A phenylalanine, set on a strand with histidines and loop prolines nearby, marks the site considered here on an SCP domain-containing protein from the willistoni subgroup.

The target sequence is: MIPGVFASVEEDILNEHNRLRRLHRSPDLQLVPYVPDQVHSAANNITEEDKEPPYVRDFPLSVCKTLGDPVKCVQQWYDGVKDYDFDNPGFSDETKYFTALIWKASNHVAVLTKTNQISKNKYVFAFYHPLGNIDGKFKENVPRLNG

The binder starts as a helical miniprotein of 68 residues: DIAELLESFLESADYEDMSGRQFEITFEMIQGFLEEYRRNNSEEEFIELLRRLDGRLSDFLDFFEARR

Co-folded model of the target and the binder:
């Protein structure tokens, strides 16, 4: 029996997404079977440069650097809930990963993990489809915590 | 089941709001679903899937070509 064969880190990352989405009554995501080449290329560049790039609204890639458990990256992305103003919905750098995670209209996610061979930093990436964080659509796509 | 995932993926797309880059990425994702299905199923089953998806794939390709 090979360690890790029973569950993939990608499935663990998906499951944590869906646990958090359910708190906001957003539908579950599903993994895509193939990560697009553009997402692979971006992830490779970020991992090699060992730093997070500026956010690109037309190619919104969620990024997390960690030395620990990759699943914790999802919790880190969710931490933006503390700064999000549900009464004045909209985009901000502080909440962009949170709102992308919760985005009701997204239903698929491409997940990658990469490791920088020098620093040993692990990187976790998520790309959502349909993409979130669309101006004018935050109110309907980022529901309040329920309960 | 890859066929069900692809059907769900195609139903979720709002092609009118997609940028050209988003269309290219979406196209890569569709190719991935189809290739995975083809690898794991018979040619007959693959052709049947393509027939079932014909309208949705045509809609995507029309929007993609219009925005190239």
């Amino acid at each position: 029996m090979i360690p890790g064969v029973f569950a993939s880190v990608e499935e663990d990352i998906l499951n944590e997404h869906n646990r958090l989405r359910r708190l906001h009554r957003s539908p579950d995501l599903q993994l895509v079977p193939y990560v697009p080449d553009q997402v692979h290329s971006a992830a490779n560049n970020i991992t090699e440069e060992d730093k997070e790039p500026p956010y690109v609204r037309d190619f919104p890639l969620s990024v997390c650097k960690t030395l620990g458990d990759p699943v914790k990256c999802v919790q880190q992305w969710y931490d933006g809930v503390k700064d999000y103003d549900f009464d004045n919905p909209g985009f901000s750098d502080e909440t962009k990963y949170f709102t992308a995670l919760i985005w009701k209209a997204s239903n698929h996610v491409a997940v990658l993990t990469k490791t920088n061979q020098i620093s040993k930093n692990k990187y976790v990436f998520a790309f959502y489809h349909p993409l979130g964080n669309i101006d004018g659509k935050f109110k309907e796509n980022v529901p309040r915590l329920n309960g | 089941d890859i066929a069900e995932l692809l059907e769900s993926f195609l139903e979720s797309a709002d092609y009118e709001d997609m940028s050209g880059r988003q269309f290219e990425i979406t196209f890569e994702m569709i190719q991935g679903f189809l290739e995975e299905y083809r690898r794991n199923n018979s040619e007959e089953e693959f052709i049947e899937l393509l027939r079932r998806l014909d309208g949705r794939l045509s809609d995507f390709l029309d929007f993609f070509e219009a925005r190239r």

Every structure and every effect on binding described here comes from computation, not experiment. The starting design cannot be placed on the target with confidence, and it serves as the best design so far until a mutant surpasses it.

The first mutant, E36V, is predicted to bind worse than the start. A charged side chain on the binder's second helix becomes small and nonpolar, but neither design docks reliably, so contacts offer no explanation.

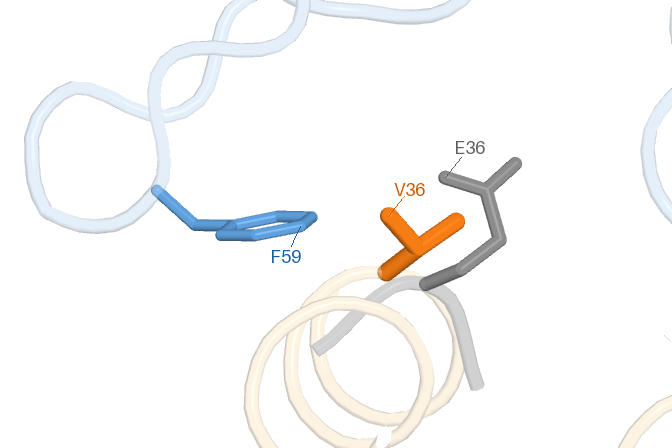
E36V is shown near target Phe59, with the old binder laid onto the new pose, the old side chain gray, the new one orange and target residues blue. The close-ups each come from a single predicted structure, whose polar contacts are dashed; the text counts only contacts that most of the models share.

With F9L+D14Y+D17Y, predicted affinity is lower. The first helix loses an aromatic ring, and the following loop trades acidic side chains for tyrosines. The binding position remains uncertain, and the loss cannot be assigned to any one change.

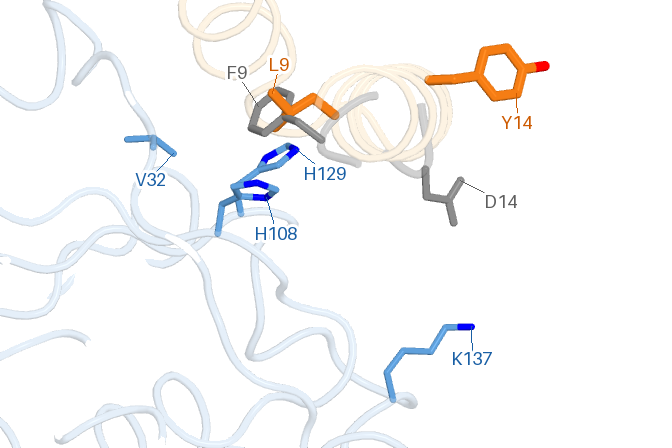
F9L and D14Y appear with target Val32, His108, His129 and Lys137.

E35I leaves predicted binding about the same. Replacing this glutamate on the second helix with a hydrophobic residue produces no dependable pose, and the starting design stays in place.

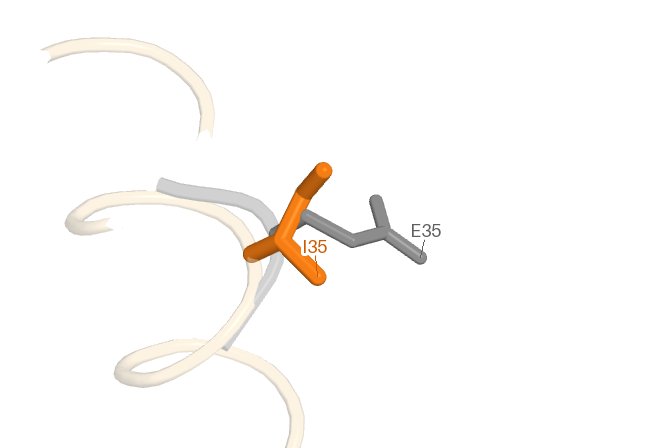
E35I is shown with no target residue near enough to draw.

F9P+E24I+E28D underperforms the start in silico. Proline may disrupt the first helix, while the second loses one acidic side chain and has another shortened. Without a trustworthy pose, any cause is conjecture.

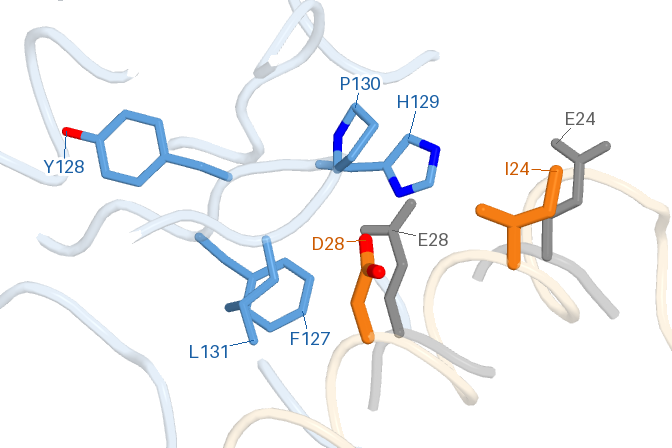
E28D and E24I are shown beside target Phe127, His129 and Leu131, with the old binder laid onto the new pose.

S8R makes essentially no difference to predicted affinity and is not kept. The new arginine on the first helix only grazes target Asn107, apparently too little contact to matter.

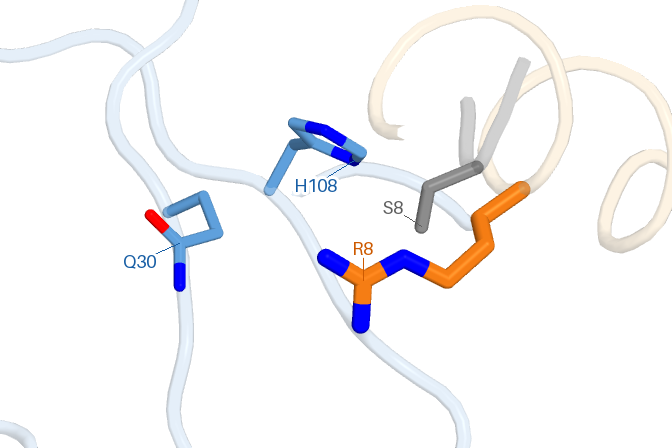
S8R is drawn with target Gln30 and His108.

L5N+E11S+E36V is predicted to boost binding greatly and becomes the best design so far. The binder now has a defined pose. On its first helix, Asn5 rests against target Gln30 and hydrogen bonds to target His108 and the backbone of Leu31, bonds that a leucine side chain cannot make. Binder Ser11 has no lasting contact, and Val36 just brushes target Pro33. Since E36V alone is unfavorable, Asn5 is the likeliest contributor, although no mutant isolates L5N. All three changes are carried forward.

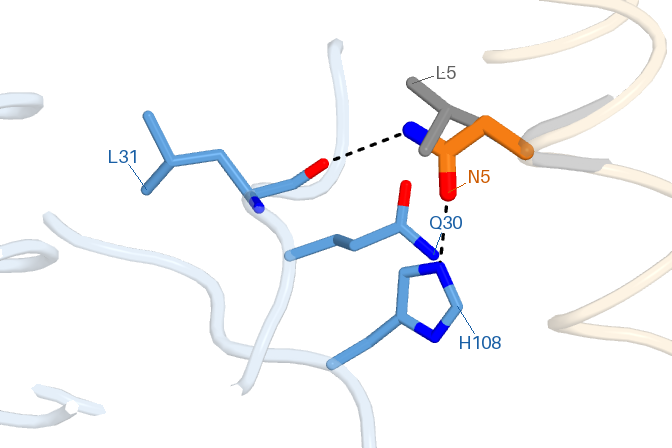
L5N is shown among target Gln30, Leu31 and His108.

Against this new reference, N5H+M18F has far lower predicted affinity. The defined pose disappears, along with the hydrogen bonds of binder Asn5 and the glancing contact of loop residue Met18 with target His129. A histidine ring may fit poorly where the compact amide sits, but the new phenylalanine could also be responsible.

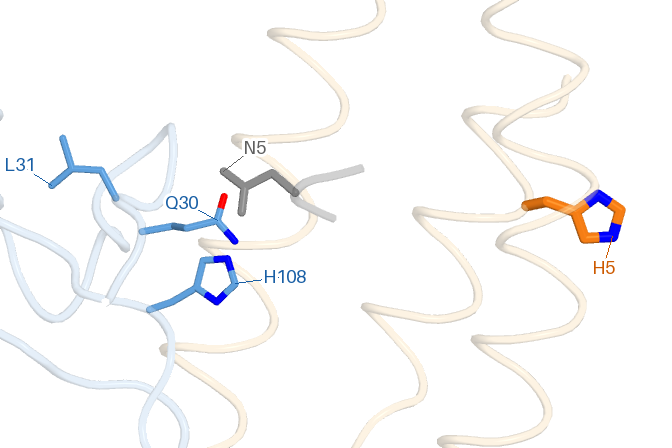
N5H appears with target Gln30, Leu31 and His108, with the mutant laid onto the earlier design's pose.

F23L outperforms the best design so far in silico and is adopted. Neither phenylalanine nor leucine at this position on the second helix keeps contact with the target, yet binder Met29 now packs against target His129. The benefit seems indirect, perhaps because the smaller side chain lets the helix settle differently.

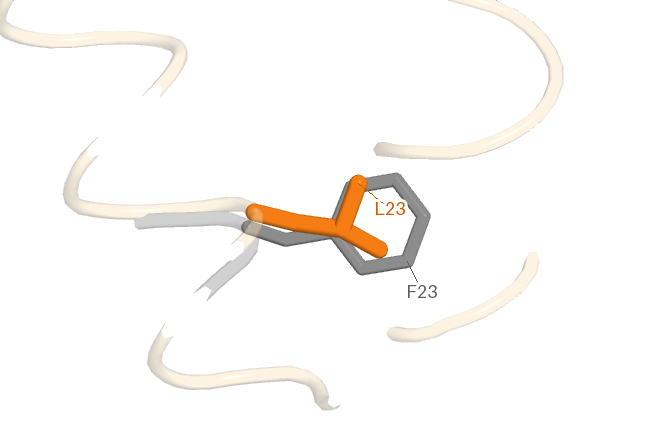
F23L is shown with no target residue within drawing distance.

I2Y+F9N+T26Y is predicted to diminish binding sharply. Beforehand, binder Ile2 lies against target Pro33, binder Phe9 against target Val32, His108 and His129, and binder Thr26 against that same His129. Afterward, no reliable pose remains. Asparagine probably cannot replace the ring's broad packing surface, and the tyrosines may crowd their neighbors, but these effects cannot be separated.

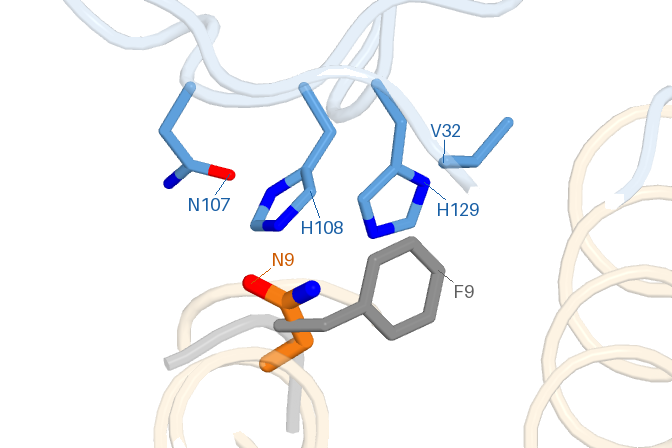
F9N is drawn with target Val32, Asn107, His108 and His129, with the mutant laid onto the earlier design's pose.

S8R, now made in the best design so far, is again neutral for predicted binding and is set aside. Binder Ser8 skims target Gln30 and His108, whereas arginine skims Asn107, and the pose shifts. Binder Asn5 gives up its hydrogen bonds and packs against target Asn107, binder Phe9 exchanges target Val32 for Pro130, and binder Asp14 gains a salt bridge to target Lys137. Gains and losses appear to cancel.

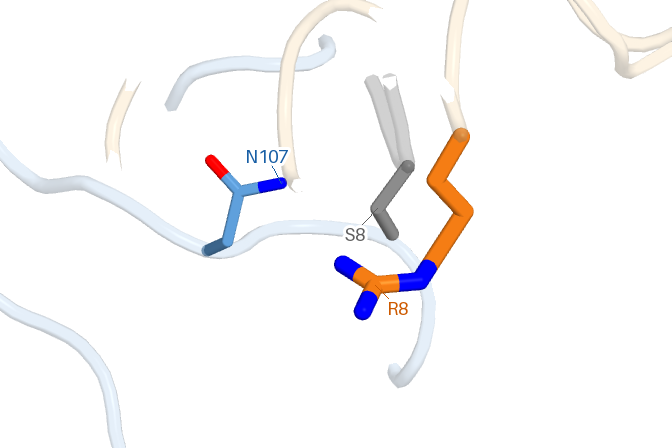
S8R is shown by target Asn107, with the old binder laid onto the new pose.

For E35I+D59K, predicted affinity is higher, and both changes join the best design so far. Neither position, on the second and third helices respectively, holds contact with the target before or after, so contacts do not explain the gain. Reducing the binder's considerable negative charge might help. E35I alone is neutral in the starting design, but that different background cannot establish D59K as the cause.

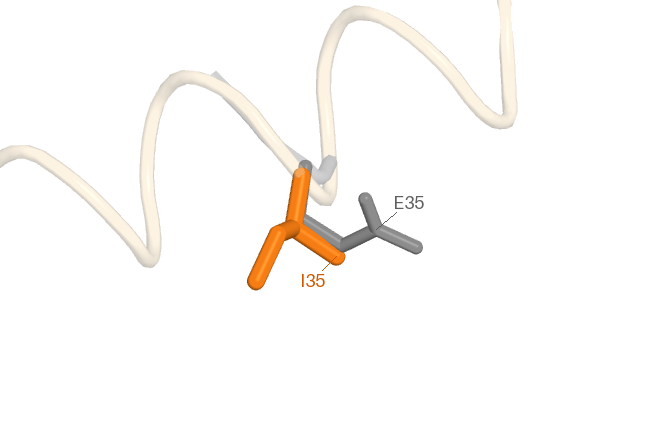
E35I is pictured without target residues, none being close enough.

F9L+S19Y+E28L is predicted to bind far worse, and the binder docks differently. Its Leu9 meets target Gln38, Val39 and Ala42, away from the patch that Phe9 covers. Binder Glu28 had packed against target Pro36 and hydrogen bonded to Gln38 and the backbone of Asp37 and Gln38; leucine instead lies against target Leu61 and Leu131. Binder position 19, in the loop, stays out of steady contact. Losing the ring, the carboxylate or both plausibly unseats the binder.

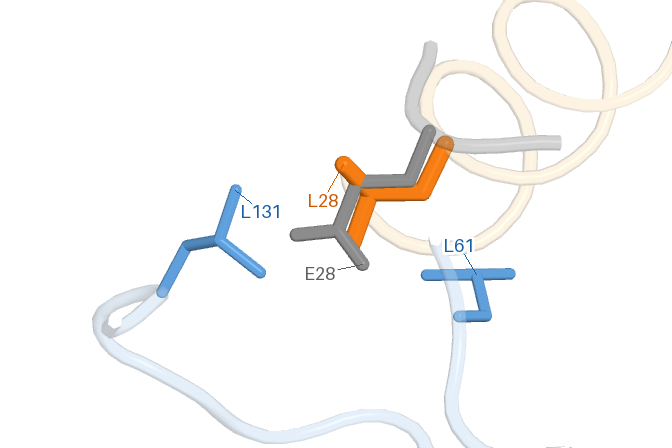
E28L appears beside target Leu61 and Leu131, with the old binder laid onto the new pose.

R21M lowers predicted affinity. Arg21, on the binder's second helix, hydrogen bonds to target Gln38 and leans on Phe59, whereas methionine meets target Pro33 in a different pose. Methionine retains a long, flexible chain but lacks the guanidinium group, suggesting that arginine's polar tip helps to orient the helix.

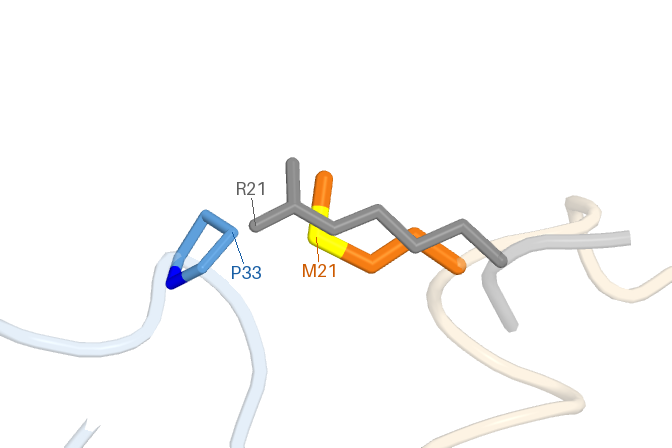
R21M is shown with target Pro33, with the old binder laid onto the new pose.

N5E underperforms in silico by a wide margin. The glutamate still contacts target Gln30 and hydrogen bonds to His108, but the bond to the Leu31 backbone is gone. Binder Phe9 and Phe33 also lose target Val32, and binder Asp17 loses its salt bridge to target Lys137. New contacts from binder Glu24 to target Gln38 and binder Phe33 to target His108 do not compensate. Glutamate is longer, charged and unable to donate a hydrogen bond, so the site seems to prefer a short neutral amide, consistent with the poorer designs bearing leucine or histidine here.

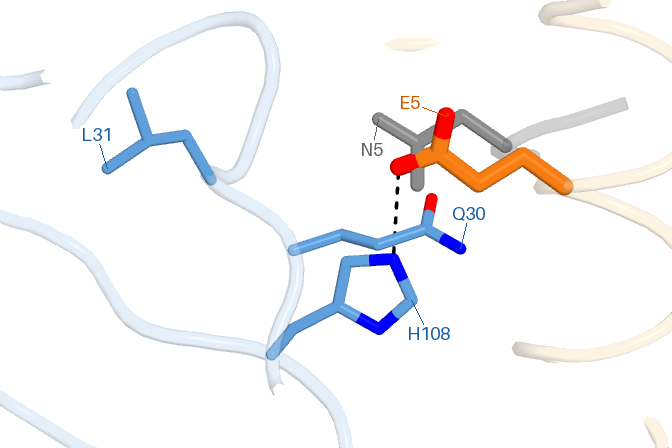
N5E is drawn among target Gln30, Leu31 and His108.

Predicted binding falls steeply with M18T+Q22I. In the binder's loop, threonine loses the light touch of Met18 on target His129. On the second helix, Gln22 had packed against target Leu131, while isoleucine lies on target Tyr34 and Pro36 in another pose. The added hydrophobic surface may favor a competing arrangement, though neither change is tested alone.

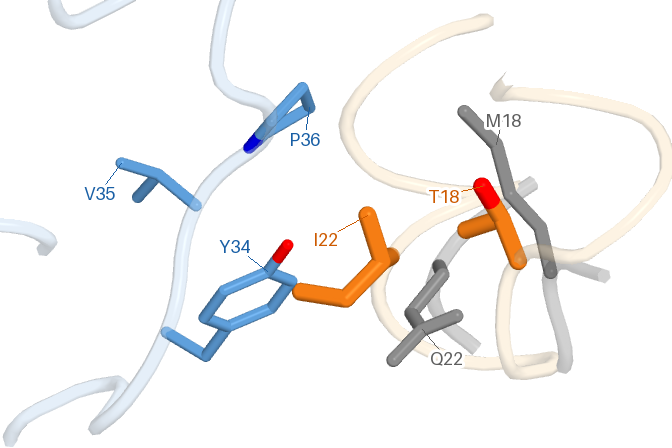
Q22I and M18T appear with target Tyr34, Val35 and Pro36, with the old binder laid onto the new pose.

R21Y+I25L+M29V gives much lower predicted affinity. Binder Tyr21 preserves arginine's contacts with target Gln38 and Phe59 and adds Asp58. Binder Leu25, however, loses target Pro36, and binder Val29 reaches target Val32 and Pro36 but not Phe127 or His129, as methionine does. Binder Glu28 also loses its bond to the target's Gln38 backbone. Poorer filling of the hydrophobic center is a reasonable explanation, although the lost charge at position 21 may contribute.

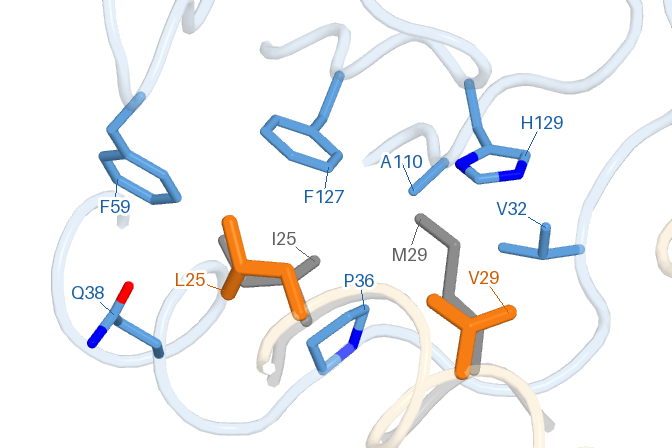
I25L and M29V are shown with target Val32, Pro36, Gln38, Phe59, Phe127 and His129.

S12G+T26V is predicted to diminish binding severely. Glycine loses the faint contacts of binder Ser12 with target Asn107 and Pro130. The pose changes, with binder Val26 against target Tyr34 and Pro36, whereas threonine meets His129. A more flexible loop or the loss of threonine's hydroxyl could be responsible.

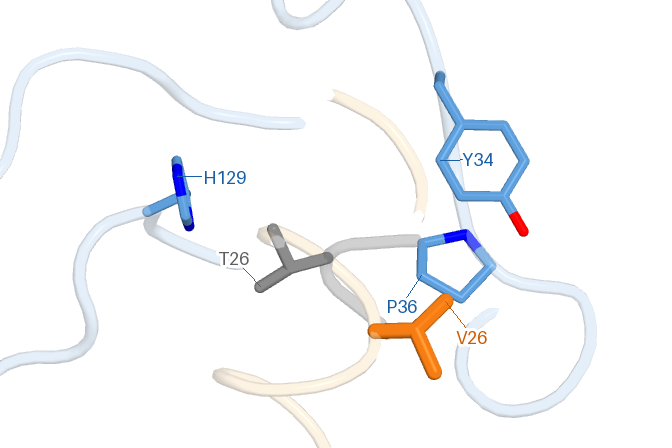
T26V is drawn with target Tyr34, Pro36 and His129, with the old binder laid onto the new pose.

The best design overall is L5N+E11S+F23L+E35I+E36V+D59K, which has a confidently modelled interface and is predicted to bind far better than the start.

Its sequence is: DIAENLESFLSSADYEDMSGRQLEITFEMIQGFLIVYRRNNSEEEFIELLRRLDGRLSKFLDFFEARR

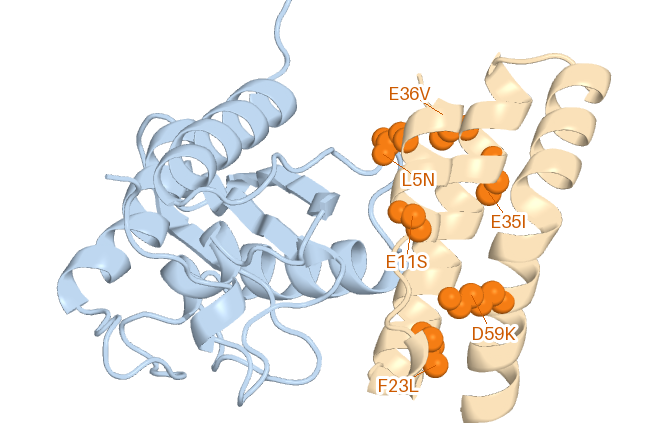
The whole final complex is shown with the target pale blue, the binder pale orange and side chains that differ from the start as orange spheres.

For this target, the predictions favor a hydrophobic center bordered by well-placed polar groups. On the binder's second helix, branched Ile25 and long, flexible Met29 together cover target Pro36, Phe59, Phe127 and His129, while binder Phe33 and Val36 extend the packing toward target Val32 and Pro33. On the first helix, aromatic Phe9 spans target Val32, His108 and His129. Every mutant replacing it fares worse, though always with other changes present.

At the border, single changes give the clearest support for a short neutral amide at binder position 5, facing target Leu31 and His108, and for arginine at position 21, facing target Gln38 and Phe59. Less direct evidence favors keeping binder Gln22 and Thr26, the salt bridge from binder Asp17 to target Lys137, and binder Glu28, whose hydrogen bonds form despite the nearby like charge of target Asp37. Away from the interface, the predictions favor Leu23 and the pairing of Ile35 with Lys59. They disfavor glutamate at position 5, methionine at position 21, and combinations that shorten the central side chains or make the polar border hydrophobic.